# Side-chain replacements in a nanobody against a LytTR family regulator

An exposed phenylalanine sits on a β-strand of our target, a LytTR family transcriptional regulator from Taibaiella lutea. Around its ring lie other nonpolar side chains, several charged ones, and backbone groups available for hydrogen bonding. The binder is a nanobody (VHH), numbered sequentially along its chain rather than by an antibody scheme.

Target sequence, possibly one domain of the protein: MSNDTTNKSFSRHLENNRELFIKTGVRYEKLDLTNLLFVQTEGKYIALHFKDGKRLLRVSLVNFLKESSHLNLIRIHKGFAINTDYINSYTSQEVTVLDNEIPIGRSYKGNWVNYLNKTNKKNLGR

Starting nanobody: DVQLVESGGGVVQPGGSLRLSCVASGYTSNIFSMGWYRQAPGKEREKVAHIWGSSYTAYADSAKGRFTISRDESKNTVYLQMNSLRPEDTAAYYCRAQAVGRTGSYWGQGTLVTVSS

Here is the predicted structure of the unmutated complex.
Amino acid sequence: MSNDTTNKSFSRHLENNRELFIKTGVRYEKLDLTNLLFVQTEGKYIALHFKDGKRLLRVSLVNFLKESSHLNLIRIHKGFAINTDYINSYTSQEVTVLDNEIPIGRSYKGNWVNYLNKTNKKNLGR
Amino acid sequence: DVQLVESGGGVVQPGGSLRLSCVASGYTSNIFSMGWYRQAPGKEREKVAHIWGSSYTAYADSAKGRFTISRDESKNTVYLQMNSLRPEDTAAYYCRAQAVGRTGSYWGQGTLVTVSS
């Protein structure tokens, strides 16, 4: 059994790439991330904000992003990561994910700029 | 089905202080951020201060160092402590809440702040 299988249960996709098992304590819980808009830190928890509601998980934002690296999430603030599939607009200080305004942190502006550069490169190559 | 009710506005002399409160009621569980905006007569509405969750804040340059936003999640209330008030702070102050699962945001009806000698 490879190290990836033992340590990365999150890589087991059920029916599509948007479903994962994530370890919360000793239990693995199934997450459907299809409608995930953004992730927000709340103390020892992260809040996963979906179109239809919110789910709290007792994991760090850093660890959640590592386990979800195949998803289109980028961290743009100390307390926020956004799903780039739902970006509607942005300013120098905020990104609007659908109608939700999420701040761009100074320490994370590089991540945002890198995303814009990759997106512009794709648009030019069309 | 979120209602926002502001209070704490009034008339105050320059250099004075006011504390605004905004109580959210109704279906508040999906509120992820709250903030204060203001609109002076003949001006566009502008952001004053915003708080995401209980810990991340941003302020307009005109408010930095004088205003403090805070949130008591147990009371579904956001506060704006306004110190060192100036005549140019005279405006209607509006509470805003953002909630996922609905497009747009919720607004209060506003509370008036008048700074005059």
């Amino acid at each position: 059994m490879s190290n990836d299988t033992t340590n990365k249960s999150f890589s087991r996709h059920l029916e599509n790439n948007r479903e994962l098992f994530i370890k919360t304590g000793v239990r693995y819980e199934k997450l459907d991330l299809t409608n995930l808009l953004f992730v927000q830190t709340e103390g020892k928890y992260i809040a996963l904000h979906f179109k239809d509601g919110k789910r709290l998980l007792r994991v760090s934002l850093v660890n959640f992003l590592k386990e979800s690296s195949h998803l289109n999430l980028i961290r743009i603030h100390k307390g926020f990561a956004i799903n780039t599939d739902y970006i509607n607009s942005y300013t120098s200080q905020e990104v609007t994910v659908l109608d939700n305004e999420i701040p761009i942190g100074r320490s994370y502006k590089g991540n945002w700029v890198n995303y814009l550069n990759k997106t512009n490169k794709k648009n030019l190559g069309r | 089905d979120v209602q926002l009710v502001e209070s704490g506005g009034g008339v105050v002399q320059p250099g004075g202080s006011l504390r605004l409160s905004c109580v959210a009621s109704g279906y508040t569980s999906n509120i992820f951020s709250m903030g204060w905006y203001r609109q002076a007569p003949g001006k566009e509405r502008e952001k004053v201060a915003h708080i995401w969750g209980s810990s991340y804040t941003a302020y307009a340059d005109s408010a930095k160092g004088r205003f403090t936003i805070s949130r008591d999640e147990s009371k579904n209330t956001v506060y704006l402590q306004m110190n060192s008030l100036r005549p140019e702070d005279t405006a209607a102050y509006y509470c805003r809440a953002q909630a996922v699962g609905r497009t747009g945001s919720y607004w209060g009806q506003g509370t008036l702040v008048t700074v005059s000698s």

All structures here are predicted, and every effect on binding is computed from them rather than measured.

In the starting model, binder F32 in CDR1 lies against target F38, N100 and I102, and its backbone hydrogen-bonds to target Q40. In CDR2, W52 rests on target F80 and P103, while Y56 reaches target T41, H77 and G79. In CDR3, R96 forms a salt bridge with target E101, Q98 bonds to that residue's backbone, and V100 meets target F38 and H49. Framework K47 pairs with target E94.

Every replacement is in the binder, and each trial is made from, and compared with, the best design so far.

## Trial 1: F32N + A99V

F32N + A99V is predicted to be harmful. Binder F32 covers target F38 and I102, whereas A99 in CDR3 only grazes target N100. The variant cannot be placed reliably, so its contacts are unknown. A small polar amide is probably a poor substitute for a ring on this nonpolar patch, although the valine may contribute.

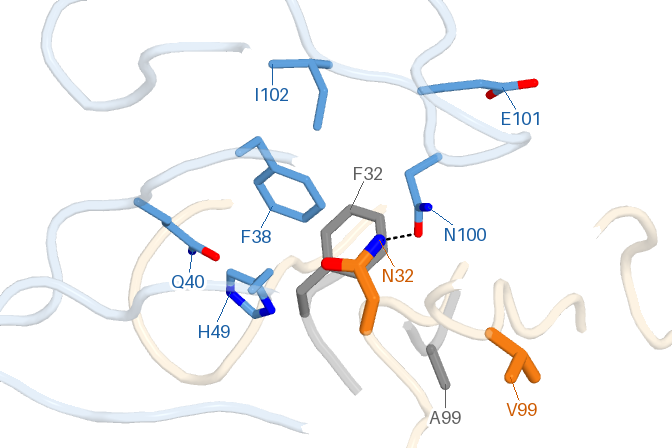
F32N + A99V near target F38, N100 and I102, with old side chains gray, new ones orange and target residues blue. Dashes in these pictures mark polar contacts in a single prediction; the discussion ignores those that don't recur across predictions.

## Trial 2: S29L + G53I + Y56F + T103I

The prediction for S29L + G53I + Y56F + T103I is strongly harmful, and no trustworthy complex emerges. Y56F removes the hydroxyl that can bond to target T41. Binder S29, G53 and T103 only brush target K54, Q40 and D99, respectively, and each becomes bulkier and more hydrophobic beside a polar partner. Either kind of change could be responsible.

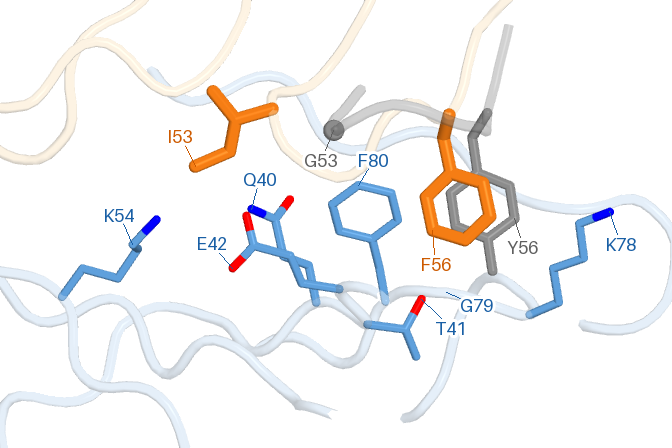
Y56F and G53I beside target Q40, T41 and G79.

## Trial 3: F32N + W52F + V100T + T103S

Together, F32N + W52F + V100T + T103S are predicted to be harmful. The pose becomes uncertain. Besides losing the ring at 32, the binder gives up the indole NH that W52 donates to the backbone of target E101. V100T puts a hydroxyl where a methyl faced target F38 and H49, and T103S trims a marginal contact. Loss of nonpolar surface is a plausible common thread.

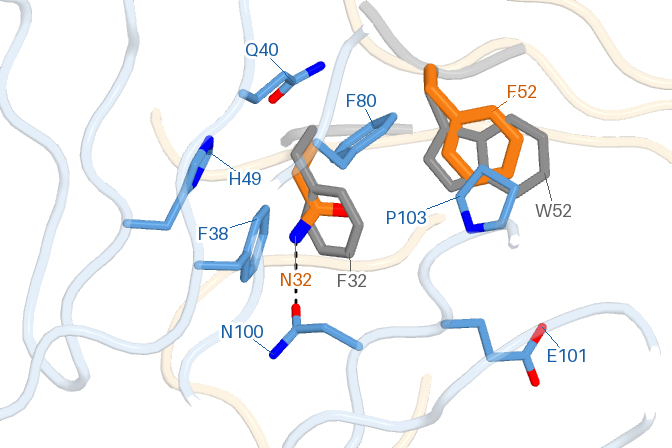
W52F and F32N with target F38, F80, E101 and P103.

## Trial 4: F32N + W52F + Q98A + V100I

F32N + W52F + Q98A + V100I is predicted to be very harmful, again without a dependable pose. On top of the changes at 32 and 52, Q98A deletes another side chain that bonds to the backbone of target E101, and V100I adds bulk beside target F38 and H49. Burying backbone groups without partners is generally costly, which may be part of the problem.

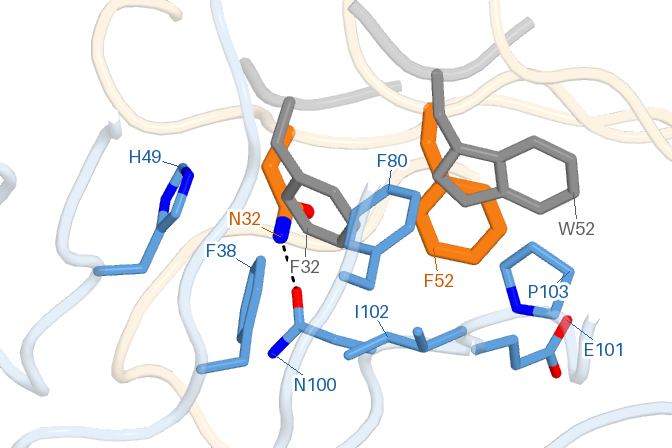
W52F and F32N among target F38, F80, E101 and I102.

## Trial 5: F32N + G104Y

Pairing the replacements as F32N + G104Y is predicted to be severely harmful. Binder G104 in CDR3 lies at the fringe of target D99, and a tyrosine there could crowd the loop or restrict its backbone. No reliable structure is available to check this. Every variant with F32N has fared poorly, though none tests it alone, and the starting nanobody remains the best design so far.

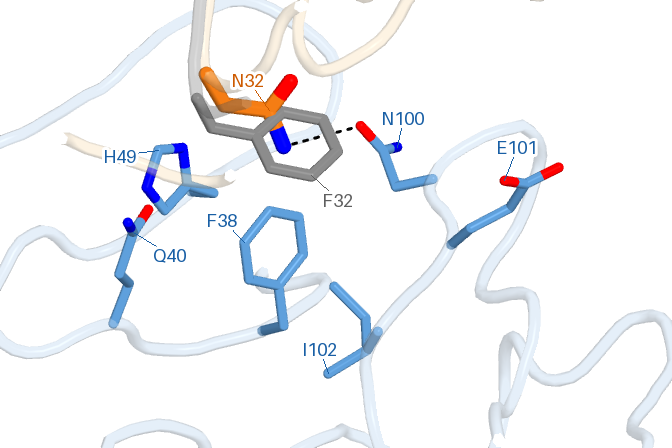
F32N facing target F38, Q40, N100 and I102.

## Trial 6: S29Y + V100A

S29Y + V100A is predicted to be helpful. Where the CDR1 serine hardly reached target K54, Y29 now lies against it, and an aromatic face suits the long hydrocarbon stem of a lysine. Binder A100 still meets target F38 and H49, so a methyl group appears sufficient there. The gain could come from either position, and both replacements are carried forward.

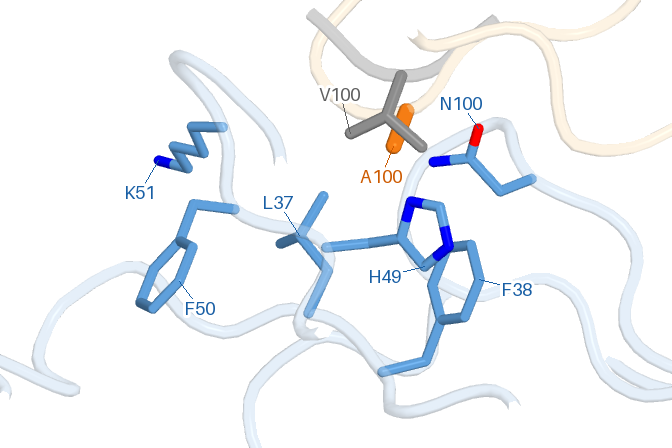
V100A next to target F38 and H49.

## Trial 7: Y56N + A100Y + T103V + G104S

The set Y56N + A100Y + T103V + G104S is predicted to be highly harmful, and the binder finds no convincing position. Y56N removes a ring from target H77, while A100Y puts one where a methyl sufficed against target F38 and H49. The other replacements lie by target D99, to which the backbone of binder G104 now bonds. Crowding or a distorted CDR3 are both reasonable suspects.

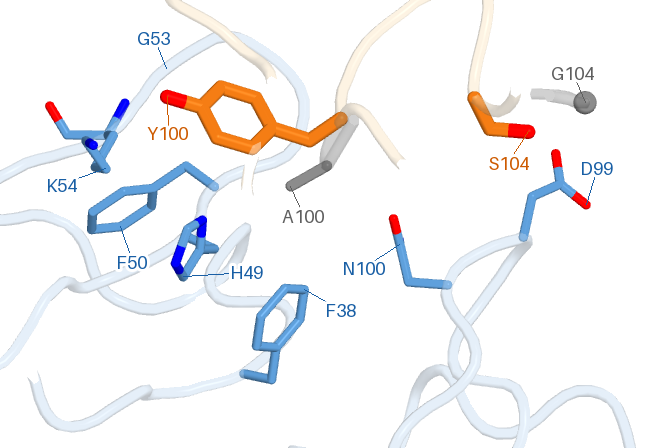
A100Y and G104S with target F38, H49 and D99.

## Trial 8: Y29W + F32Y + W52Y + T103Y

For Y29W + F32Y + W52Y + T103Y, the predicted effect is helpful. Binder W29 stays against target K54 and adds a backbone hydrogen bond to it. Y32 keeps the phenylalanine's contacts, extends to target F80, and bonds to target Q40 through its backbone and to the backbone of target E101 through its hydroxyl. Y52 still covers target F80 and P103, while Y103 has no lasting partner.

Binder positions 52 and 98 lose their bonds to the E101 backbone, and K47, which had shifted to target E101, loses that salt bridge. Meanwhile, the backbone of binder G101 gains a bond to target N100. The gains apparently outweigh the losses, and the whole set is carried forward.

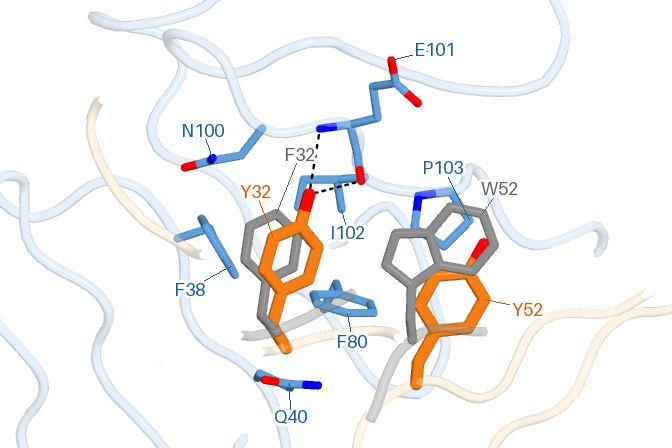
F32Y and W52Y near target F38, F80, E101 and P103.

## Trial 9: Y52E + Y56W + A100I + Y103L

Y52E + Y56W + A100I + Y103L is predicted to be very harmful, leaving the binding mode unresolved. Y52E swaps the ring on target F80 and P103 for a negative charge, probably unwelcome on a nonpolar surface near target E101. Binder W56 and I100 also demand more room at existing contacts, while position 103 has no stable contact to lose.

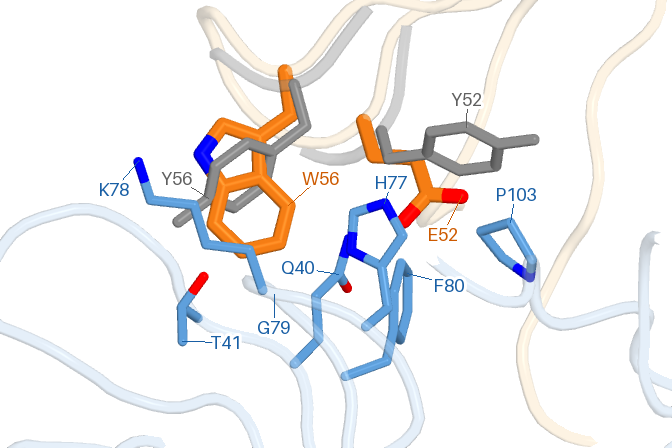
Y56W and Y52E, overlaid on the earlier design's pose, with target H77, K78, F80 and P103.

## Trial 10: Y52I + Y56F + R96Q + Y103W

A strongly harmful effect is predicted for Y52I + Y56F + R96Q + Y103W. R96Q removes the charge that pairs with target E101, and isoleucine at 52 lacks a flat face for target F80 and P103. Binder positions 56 and 103 stay aromatic. Without a credible pose, the lost charge and ring are only likely explanations.

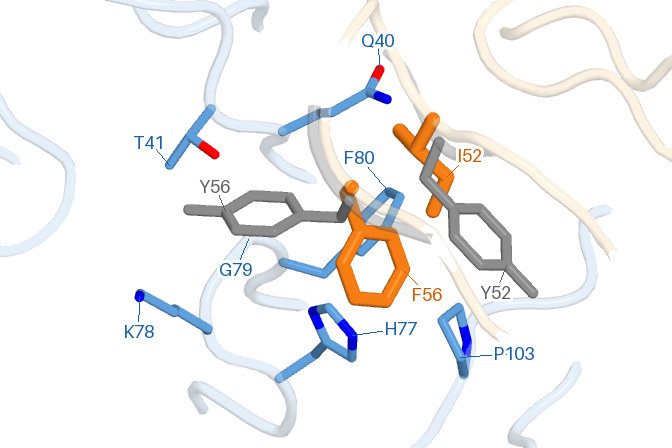
Y56F and Y52I, superposed on the earlier design's pose, beside target K78, G79, F80 and P103.

## Trial 11: Y32F + Y56L + A58G + Y103T

Y32F + Y56L + A58G + Y103T is predicted to be helpful. Restored F32 keeps the tyrosine's packing, including target F80, but cannot make its hydroxyl bond to the backbone of target E101. Binder Q98 resumes bonding there and also lies against E101, suggesting that Y32 and Q98 are alternative partners for this stretch of backbone.

Binder L56 touches only target K78, where the tyrosine also reached H77 and G79. G58 in CDR2 makes no persistent contact, and restored T103 just skims target D99. The contacts do not show whether these changes help. This variant becomes the best design so far.

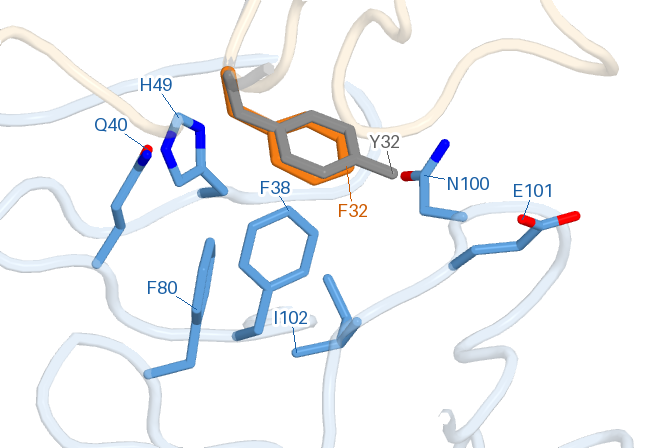
Y32F amid target F38, F80, E101 and I102.

## Trial 12: A99G + G101I

In the prediction, A99G + G101I is harmful. Both CDR3 positions lose their backbone hydrogen bonds to target N100. Binder I101 gains contact with target K51, and K47 pairs with target E101, but W29 no longer rests on target G53, nor Q98 on target E101. Side chains influence backbone shape, so the loop may have shifted away from a favorable geometry.

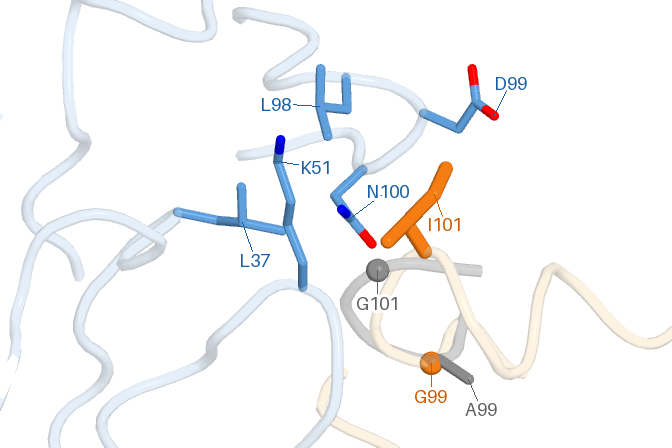
G101I and A99G near target K51, D99 and N100.

## Trial 13: F32Y + L56Y + R96H + G104S

F32Y + L56Y + R96H + G104S is predicted to be severely harmful. The tyrosines recover their earlier contacts, and binder Q98 again lets go of target E101. Shorter and mostly neutral, H96 loses the salt bridge to E101, while S104 loses the backbone bond to target D99. Because both tyrosines belonged to an earlier best design, the CDR3 losses are the likelier source of so large a drop.

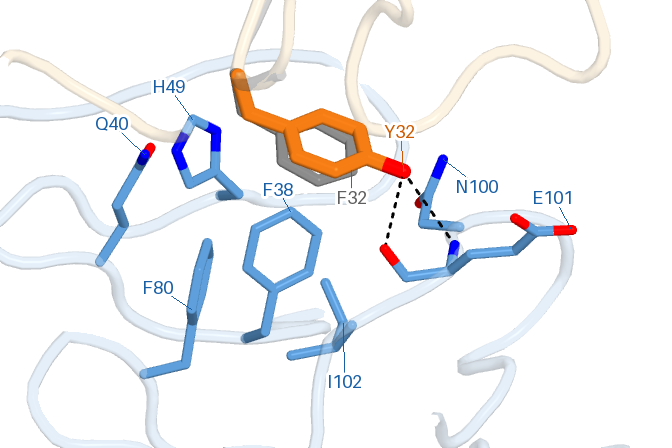
F32Y with target F38, Q40, F80 and E101.

## Trial 14: G53D + L56M + R102Y + G104L

Combining G53D + L56M + R102Y + G104L is predicted to be highly harmful, with no well-defined complex. G53D brings a carboxylate close to target E42, inviting repulsion, and G104L may disturb the backbone bond to target D99. The effects of L56M at target K78, and of R102Y near target D99 and N100, cannot be separated from these.

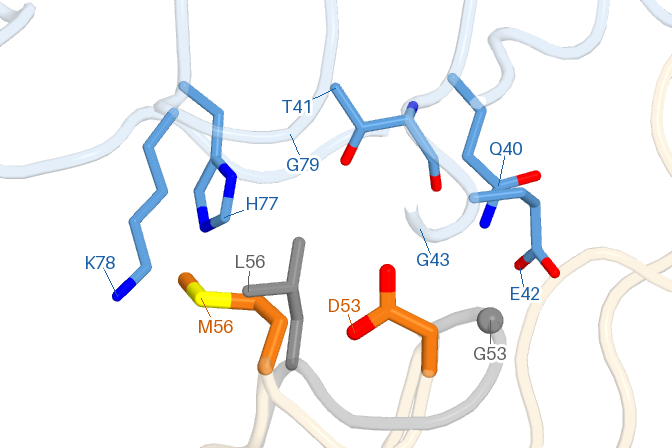
L56M and G53D, placed on the earlier design's pose, near target Q40, E42 and K78.

## Trial 15: F32K + Y52W

F32K + Y52W is predicted to be very harmful, and the binder's placement is unreliable. Tryptophan at 52 sat well on target F80 and P103 in earlier designs, so suspicion falls on the lysine. It would put a charge where binder F32 nestles among target F38, F80 and I102.

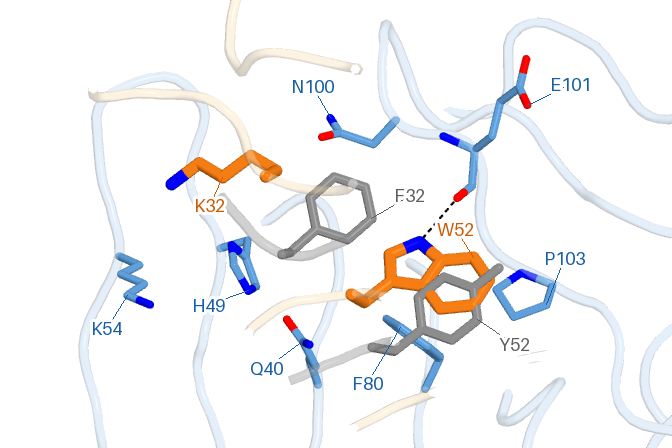
F32K + Y52W beside target Q40, F80, N100 and P103.

## Trial 16: F32S + Y52W + A99P + R102S

The predicted effect of F32S + Y52W + A99P + R102S is strongly harmful, and no clear pose results. Serine is probably too small and polar to stand in for binder F32. Proline constrains the backbone at 99 and removes its NH, which may break the bond to target N100. Y52W restores a previously tolerated ring, and R102S alters only glancing contacts.

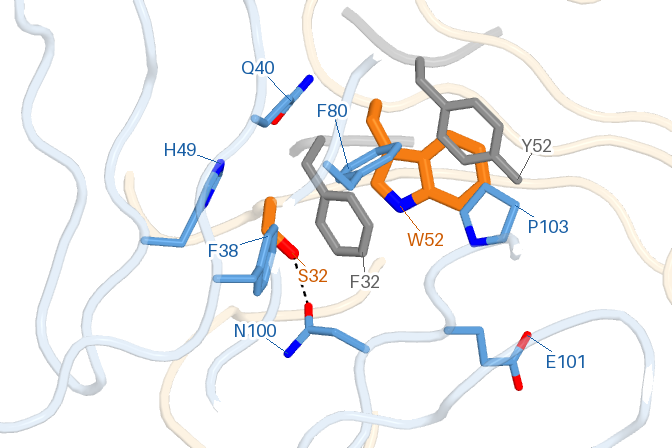
F32S and Y52W with target F38, F80 and P103.

## The resulting design

The overall best comes from trial 11 and is predicted to bind far better than the start. It carries S29W + W52Y + Y56L + A58G + V100A, and its interface is modelled with confidence.

Final sequence: DVQLVESGGGVVQPGGSLRLSCVASGYTWNIFSMGWYRQAPGKEREKVAHIYGSSLTGYADSAKGRFTISRDESKNTVYLQMNSLRPEDTAAYYCRAQAAGRTGSYWGQGTLVTVSS

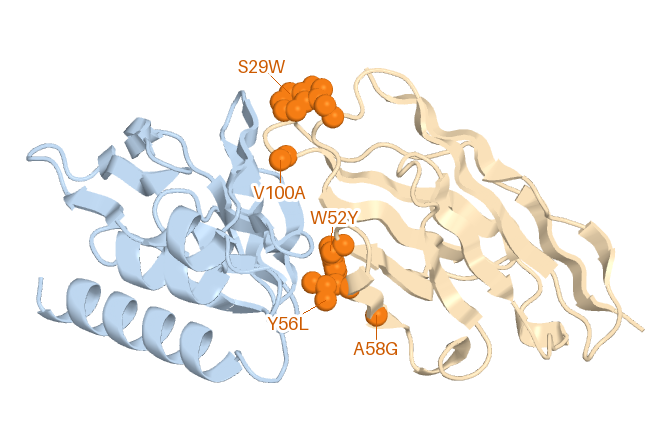
The whole final complex, with the target pale blue, the binder pale orange and side chains that differ from the start as orange spheres.

## What this target wants from a binder

The predictions favor aromatic rings over the target's nonpolar patch: phenylalanine or tyrosine at binder position 32 for target F38, F80 and I102, and tyrosine or tryptophan at 52 for target F80 and P103. Around these, they favor an aromatic at 29 against target K54 and a small alanine at 100 against target F38 and H49. Leucine at 56 suffices beside target K78.

The favored designs also hold CDR3 along target D99 to E101. Binder R96 supplies the positive charge, Q98 can offer an amide to the target backbone, and the small A99, G101 and G104 bond through their own backbones.

The predictions argue against small polar or charged side chains at 32, losing the ring at 52 or the charge at 96, and adding bulk at binder position 100 or glycines 53, 101 and 104. Since every trial combines replacements, each of these preferences is an inference.